Designing a minibinder against the damage-inducible protein CinA

The target is the damage-inducible protein CinA from a Chloroflexota bacterium.

Target sequence: MKLESVSFPEPVLGLAEQLGNQLRQRGWTCATAESCTGGGIAYAITQIAGSSDYLTGGFVTYSNEAKVRVLGVRHSTLDRVGAVSEECAAEMAAGARRALGVEVAISSTGIAGPSGATARKPVGLVYIAVALPDRVETRKLALSGHRATIMQSAIHEALALAVHLTRDRSPMNTEQESE

Starting binder sequence: MSKKEERLERLLEIAKIIMEGWLPLQDIFDELEDSKDKSKEIKELLEIIEEEMEELGKARNKAQKKYDELSQ

The two are predicted to dock like this:
């Protein structure tokens, strides 16, 4: 019997495969620091055979206490701007990178709904971050649909950001010999 | 498409449109708050923008709740 629906559609798995290829090209490893995606970023990566070569591990820090204790998210960040914030996503990614000694860490924090939203942080607000050896990049997402759709979209965008930031771009060699 | 499916799609579209309005307001709020201009005029604009963001956020959450209830 063929299953007609999948938790990870082809674009997500394609991004996970591309990320793995790019990490291998760099000799890099990666980790995840997930909240609203519930481990789905790591799970998508594990669907690629051989991903244990570059996926070191991940954290699902669903509570604020876990973010502080496990990932070193600052209490002041949580007090000032909350867990659903650019700053928290960045600290989660940086924390996972330090904790596991990897080159790349991918984080997610947000409100997949139906509960957990406020007027200032509505359902569908998600922040993702990718920490690299030299910087941390964040993105603010406004996602739509029911809970599962919002989670899947966040996973897609997190992997897409990681793929974008790990793409190897070498200057084109313009030296040529004409003989 | 059934009438129920049409209503569900409309609710998702409404929620999306509300968020499309909410995001630029948050961007402008952050930009003005980060500026070094602490004038009375800027502070008054921040309050207005914050109130509008809150109303849009409530509307977004209400649309989501109606969507979830109808889709059960």
């Amino acid at each position: 019997m063929k299953l007609e629906s999948v938790s990870f559609p082809e674009p997500v798995l394609g991004l996970a495969e591309q990320l793995g290829n790019q990490l291998r090209q760099r000799g890099w490893t990666c980790a995840t620091a997930e909240s609203c995606t519930g481990g789905g970023i790591a799970y998508a990566i594990t669907q690629i055979a051989g991903s244990s070569d570059y996926l070191t591990g991940g954290f699902v820090t669903y509570s604020n206490e876990a973010k502080v204790r496990v990932l070193g998210v600052r209490h002041s960040t949580l007090d000032r701007v909350g867990a659903v914030s650019e700053e928290c996503a960045a600290e989660m990614a940086a924390g996972a990178r330090r904790a596991l000694g990897v080159e790349v860490a991918i984080s997610s924090t947000g409100i997949a709904g139906p509960s957990g939203a406020t007027a200032r942080k509505p359902v569908g607000l998600v922040y993702i971050a990718v920490a690299l050896p030299d910087r941390v990049e964040t993105r603010k997402l406004a996602l739509s649909g029911h809970r599962a759709t919002i989670m899947q979209s966040a996973i897609h965008e997190a992997l897409a950001l990681a793929v974008h930031l790990t793409r190897d771009r070498s200057p084109m060699n313009t030296e040529q010999e004409s003989e | 498409m059934s009438k129920k499916e049409e209503r569900l799609e409309r609710l998702l579209e409404i929620a999306k449109i509300i968020m499309e309005g909410w995001l630029p307001l948050q961007d402008i709020f952050d930009e003005l708050e980060d500026s070094k201009d602490k004038s009375k005029e800027i502070k008054e604009l921040l309050e207005i923008i914050e109130e509008e963001m809150e109303e849009l956020g409530k509307a977004r959450n209400k649309a989501q709740k109606k969507y979830d209830e109808l889709s059960q």

Every structure and binding outcome described here is a computational prediction, not a measurement.

The first mutant carries Q64Y, and with it the binder is expected to bind far less tightly than the starting design. Gln64, in the binder's second helix, rests against the target's Val123 and hydrogen bonds to the backbone of Gly145. With tyrosine there, no reliable bound structure emerges. The rigid ring may be too bulky to fit between these target loops, and Gln64 stays.

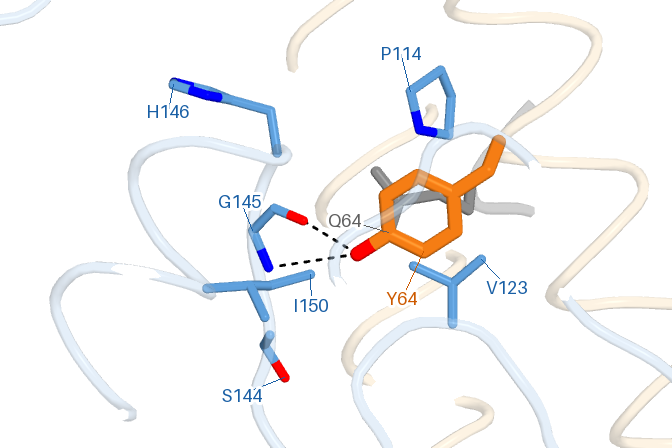
Q64Y near the target's Val123, Gly145 and His146, with the old side chain in gray, the new one in orange and target residues in blue. In every panel, a dashed line is a polar contact in that particular model; some don't hold up in repeat predictions, and the text doesn't count them.

For the D68L mutant, the predicted strength of binding shrinks sharply. Asp68, near the end of the second helix, only grazes the target's Pro114 and His146, yet the leucine version cannot be placed on the target with confidence. Such slight contacts do not explain so large a loss. The edit is dropped.

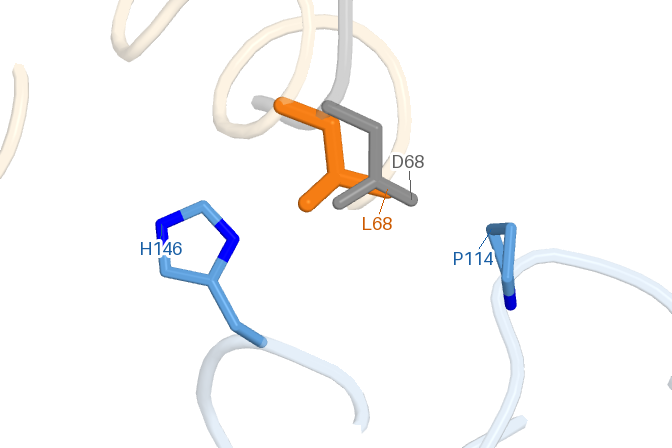
D68L beside the target's Pro114 and His146.

Compared with the starting design, the binder carrying M19I/N61D shows a large loss of predicted affinity. Met19, in the first helix, lies against the target's Pro122 and Ala142. Asn61, in the second, touches Pro122 and hydrogen bonds to the target backbone at Thr118 and Val123. The mutant yields no dependable complex. Branched isoleucine may fit poorly, and aspartate cannot donate hydrogen bonds as asparagine does, but the effects cannot be separated. Neither edit is kept.

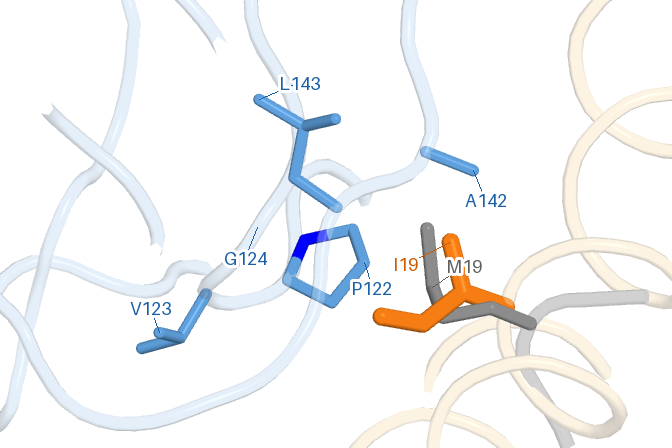
M19I near the target's Pro122, Ala142 and Leu143.

Predicted affinity for E50N is improved. Glu50, in the second helix, lies along the target's Arg120 and forms a salt bridge with it. The shorter, neutral Asn50 makes a hydrogen bond instead, and the binder's Met53 now meets the arginine too. Giving up the charge pair may let Arg120 settle more snugly against the helix. This mutant becomes the best design so far.

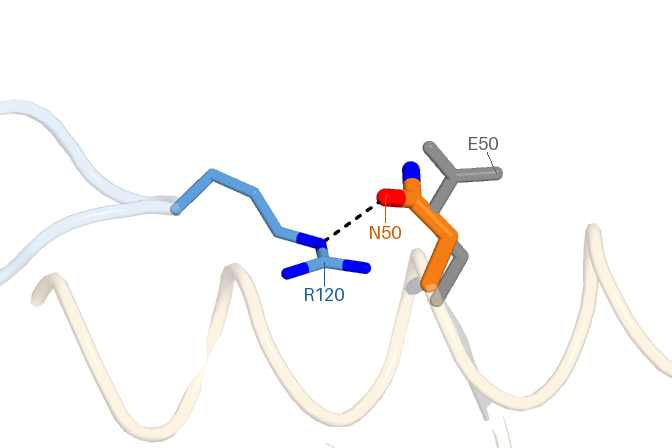
E50N beside the target's Arg120.

In modelled binding, the M53L mutant outperforms the best design so far. Leucine keeps this second-helix position in contact with the target's Arg120, while elsewhere the binder's Asp30 gains a salt bridge to the target's Lys140. The less flexible leucine may offer a firmer surface for the arginine and subtly adjust how the binder sits. M53L is carried forward.

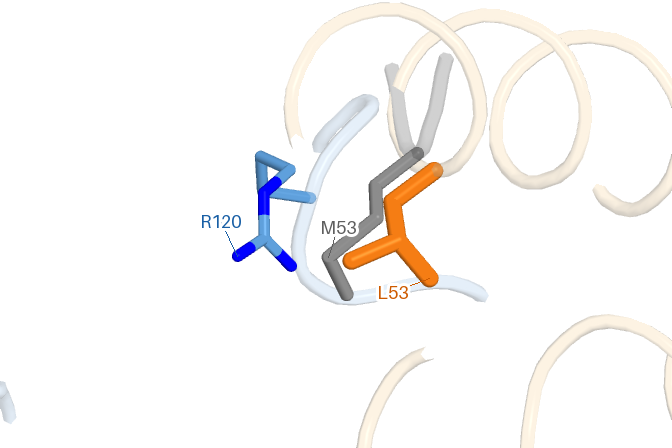
M53L beside the target's Arg120.

With F29Y, the binder is expected to bind about as tightly as before. Phe29, in the first helix, hardly reaches the target's Arg120, and the same holds for tyrosine. The added hydroxyl appears to find no partner on the target, and the edit is not kept.

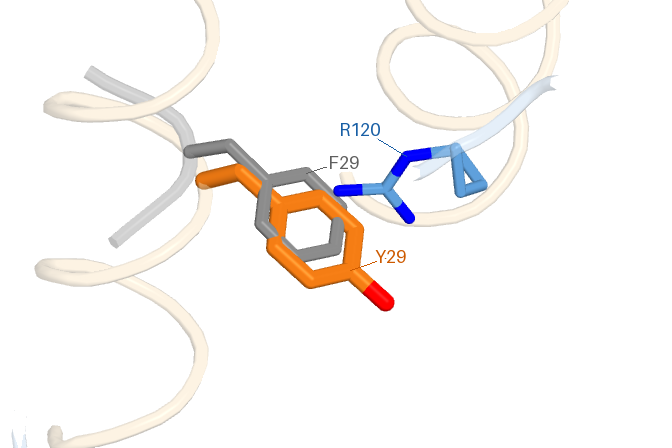
F29Y near the target's Arg120.

For the D27N mutant, the computed strength of binding grows. In the first helix, the salt bridge from Asp27 to the target's Lys140 becomes a hydrogen bond from Asn27. Since the binder's Asp30 already pairs with that lysine, another negative charge may be unnecessary. Other contacts shift too: the binder's Trp22 reaches the target's Ala142, and its Leu12 touches the target's Gly145, as it does in the starting design. The hydrogen bond to the Gly145 backbone passes from the binder's Gln64 to its Arg60. D27N joins E50N and M53L.

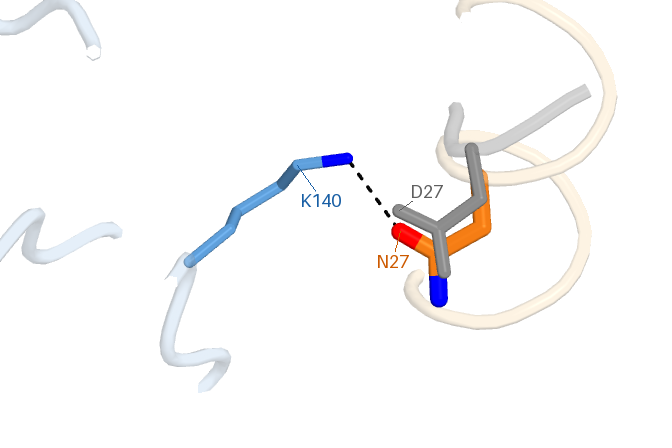
D27N beside the target's Lys140.

The next mutant tries F29Y on this updated background and shows essentially no change in predicted affinity. Either ring again only skims the target's Arg120, which suggests that position 29 lies at the edge of the interface. The best design so far is unchanged.

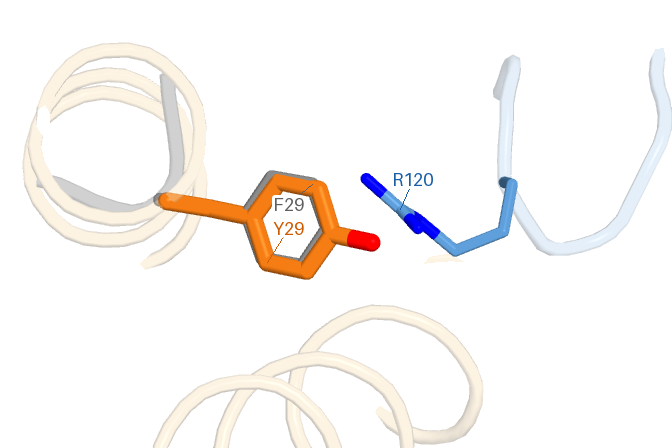
F29Y and the target's Arg120.

Predicted affinity for L23A is compromised. Leu23, in the first helix, sits against Lys140 and Ala142 on a target strand, whereas alanine keeps only a faint contact with Ala142. The likely cost is lost nonpolar packing, since even lysine offers a hydrocarbon stem to lean on. Leu23 stays.

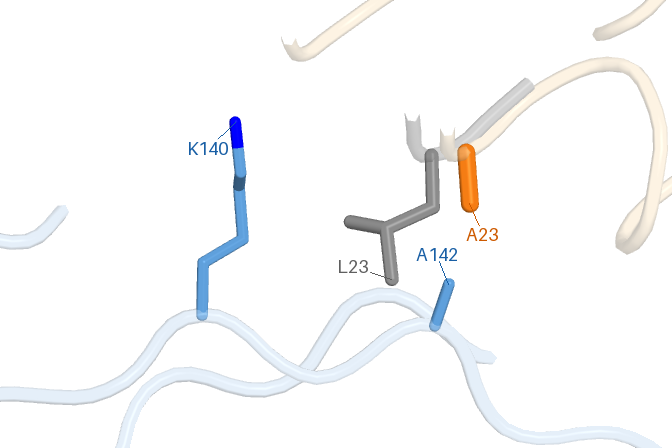
L23A near the target's Lys140 and Ala142.

In modelled binding, the Y67A mutant underperforms the best design so far. Tyr67, late in the second helix, lies against the target's His146, which alanine scarcely reaches. The binder's Leu12 picks up a contact with that histidine, but its Arg60 loses the hydrogen bond to the target's Gly145 backbone. The ring seems both to cover His146 and to steady the loop around it, and Tyr67 is retained.

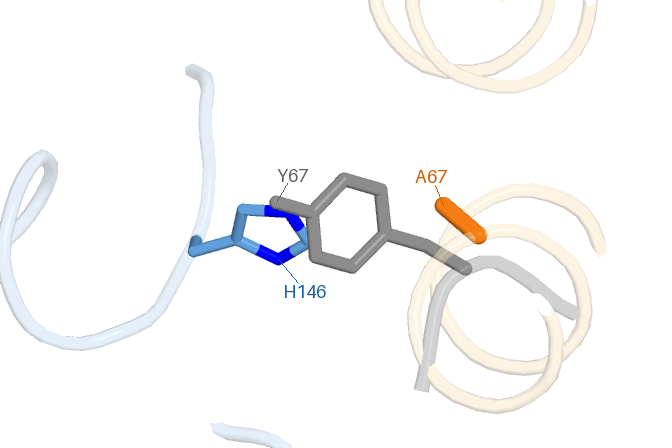
Y67A beside the target's His146.

With E54T, the binder is expected to hold the target about as tightly. Glu54, in the second helix, rests on the target's Ala119 and Arg120, while the shorter threonine only brushes them. That packing apparently contributes little, so a visible contact need not be an important one. The edit is not carried forward.

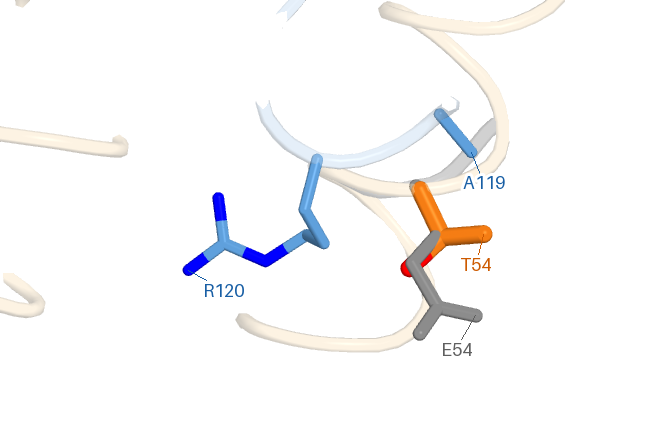
E54T near the target's Ala119 and Arg120.

For the F29Y/Q64A mutant, the predicted strength of binding grows. The binder's Tyr29 remains at the fringe of the target's Arg120. Ala64 keeps the contact that glutamine makes with the target's Val123, and the binder's Asp68 now settles against the target's Pro114. Because F29Y alone is neutral on this same background, Q64A is the likelier source of the gain, although a joint effect is possible. Gln64 has already lost its hydrogen bond, so trimming it may let the helix approach more closely at little cost. That reading also fits the result with bulky Q64Y. Both edits are kept.

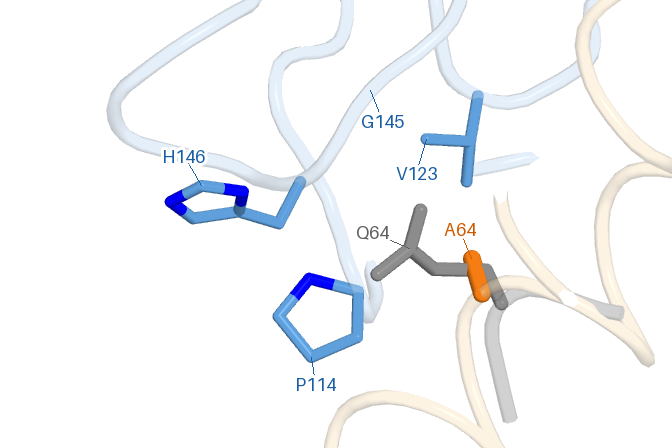
Q64A among the target's Pro114, Val123, Gly145 and His146.

Compared with the best design so far, the binder carrying G57Y shows a large loss of computed affinity. Gly57, in the second helix, lies just within reach of the target's Ala119 and Pro122, and with tyrosine no trustworthy binding arrangement is found. Glycine's sparse contacts can look like an empty pocket, but the target loop probably passes too close to admit a ring. Gly57 stays.

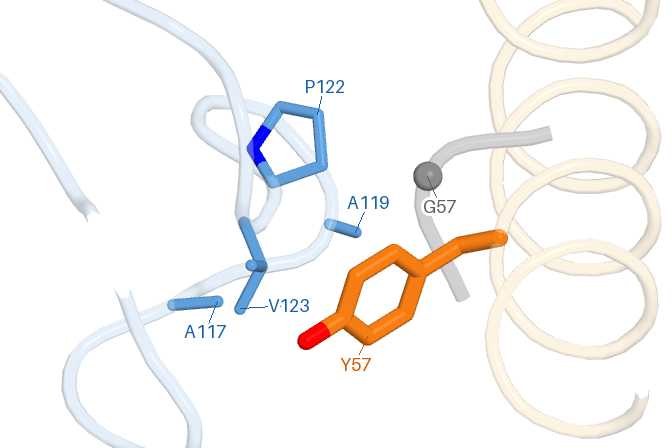
G57Y near the target's Ala117, Ala119, Pro122 and Val123.

Predicted affinity for Y67F is essentially unaltered. Phenylalanine lies against the target's His146 just as tyrosine does. The binder's Ala15 and Arg60 gain contacts with the target's Ser144, including a backbone hydrogen bond from the arginine, with no evident benefit. Read alongside Y67A, this suggests that the ring matters and the hydroxyl is dispensable. The design keeps Tyr67.

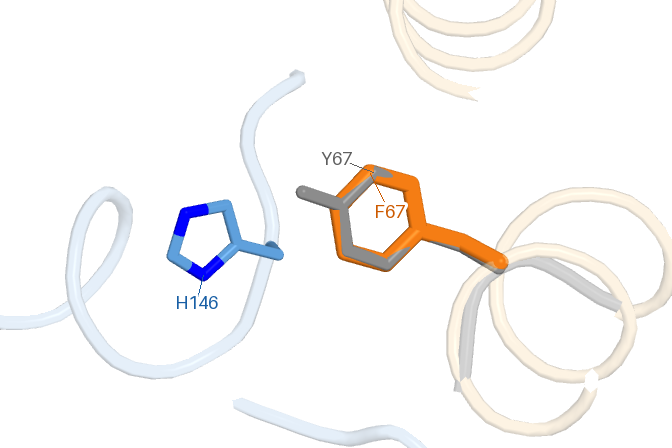
Y67F beside the target's His146.

In modelled binding, the M19L mutant falls short of the best design so far. Met19 spans the target's Pro122 and Ala142. Leucine keeps Ala142 but trades Pro122 for Leu143, and the binder's Arg60 loses its hydrogen bond to the Leu143 backbone. The long, unbranched methionine seems to suit this space better, which is consistent with M19I/N61D, though that mutant cannot establish it. Met19 stays.

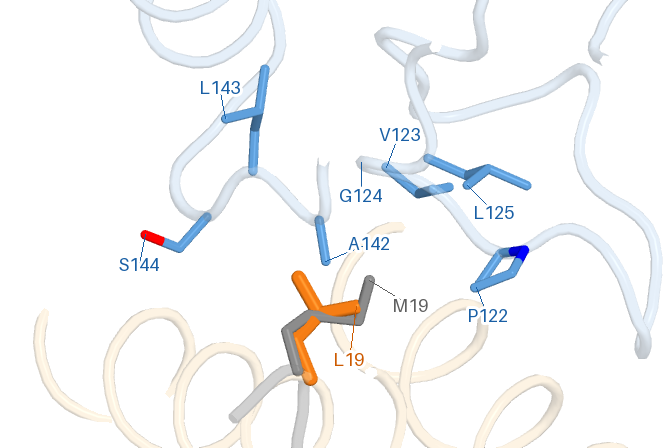
M19L among the target's Pro122, Leu125, Ala142 and Leu143.

The best design overall carries D27N/F29Y/E50N/M53L/Q64A. It is predicted to bind far better than the starting design, through a confidently modelled interface.

Final binder sequence: MSKKEERLERLLEIAKIIMEGWLPLQNIYDELEDSKDKSKEIKELLEIINEELEELGKARNKAAKKYDELSQ

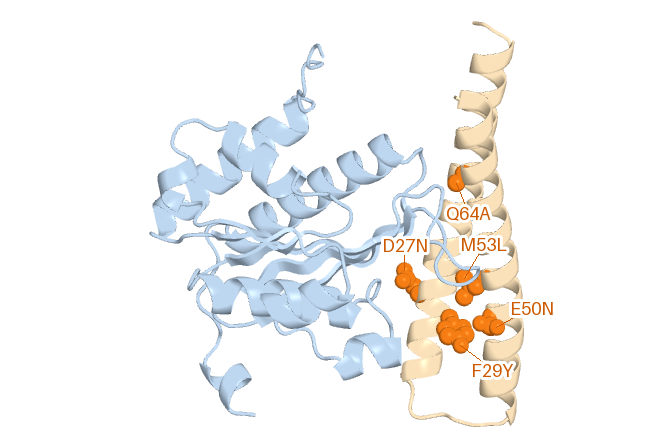
The whole final complex, with the target in pale blue, the binder in pale orange and the side chains that differ from the start as orange spheres.

Against this target, the predictions favor a first helix that lays large nonpolar side chains across the target's Pro122, Leu125, Lys140 and Ala142. The binder's Met19, Trp22 and Leu23 fill that role, with methionine preferred to leucine at 19 and leucine to alanine at 23. On the second helix, Arg60 and Asn61 hydrogen bond to the target backbone, although their importance, like that of Trp22, is inferred from contacts and not from isolated edits. Binder position 67 is best given an aromatic ring to meet the target's His146.

Around the target's positive charges, the predictions favor a mix of polar and nonpolar partners over an acid at every opportunity. The binder's Asn50 and Leu53 suit Arg120, while its Asn27 and Asp30 suit Lys140. Binder positions 29 and 54 tolerate the changes tried. Small residues are favored at 57 and 64, where the helix runs close to the target's loops. The changes to avoid are bulky rings at those two positions, leucine in place of Asp68, the M19I/N61D pair, and trimming Leu23 or Tyr67 to alanine.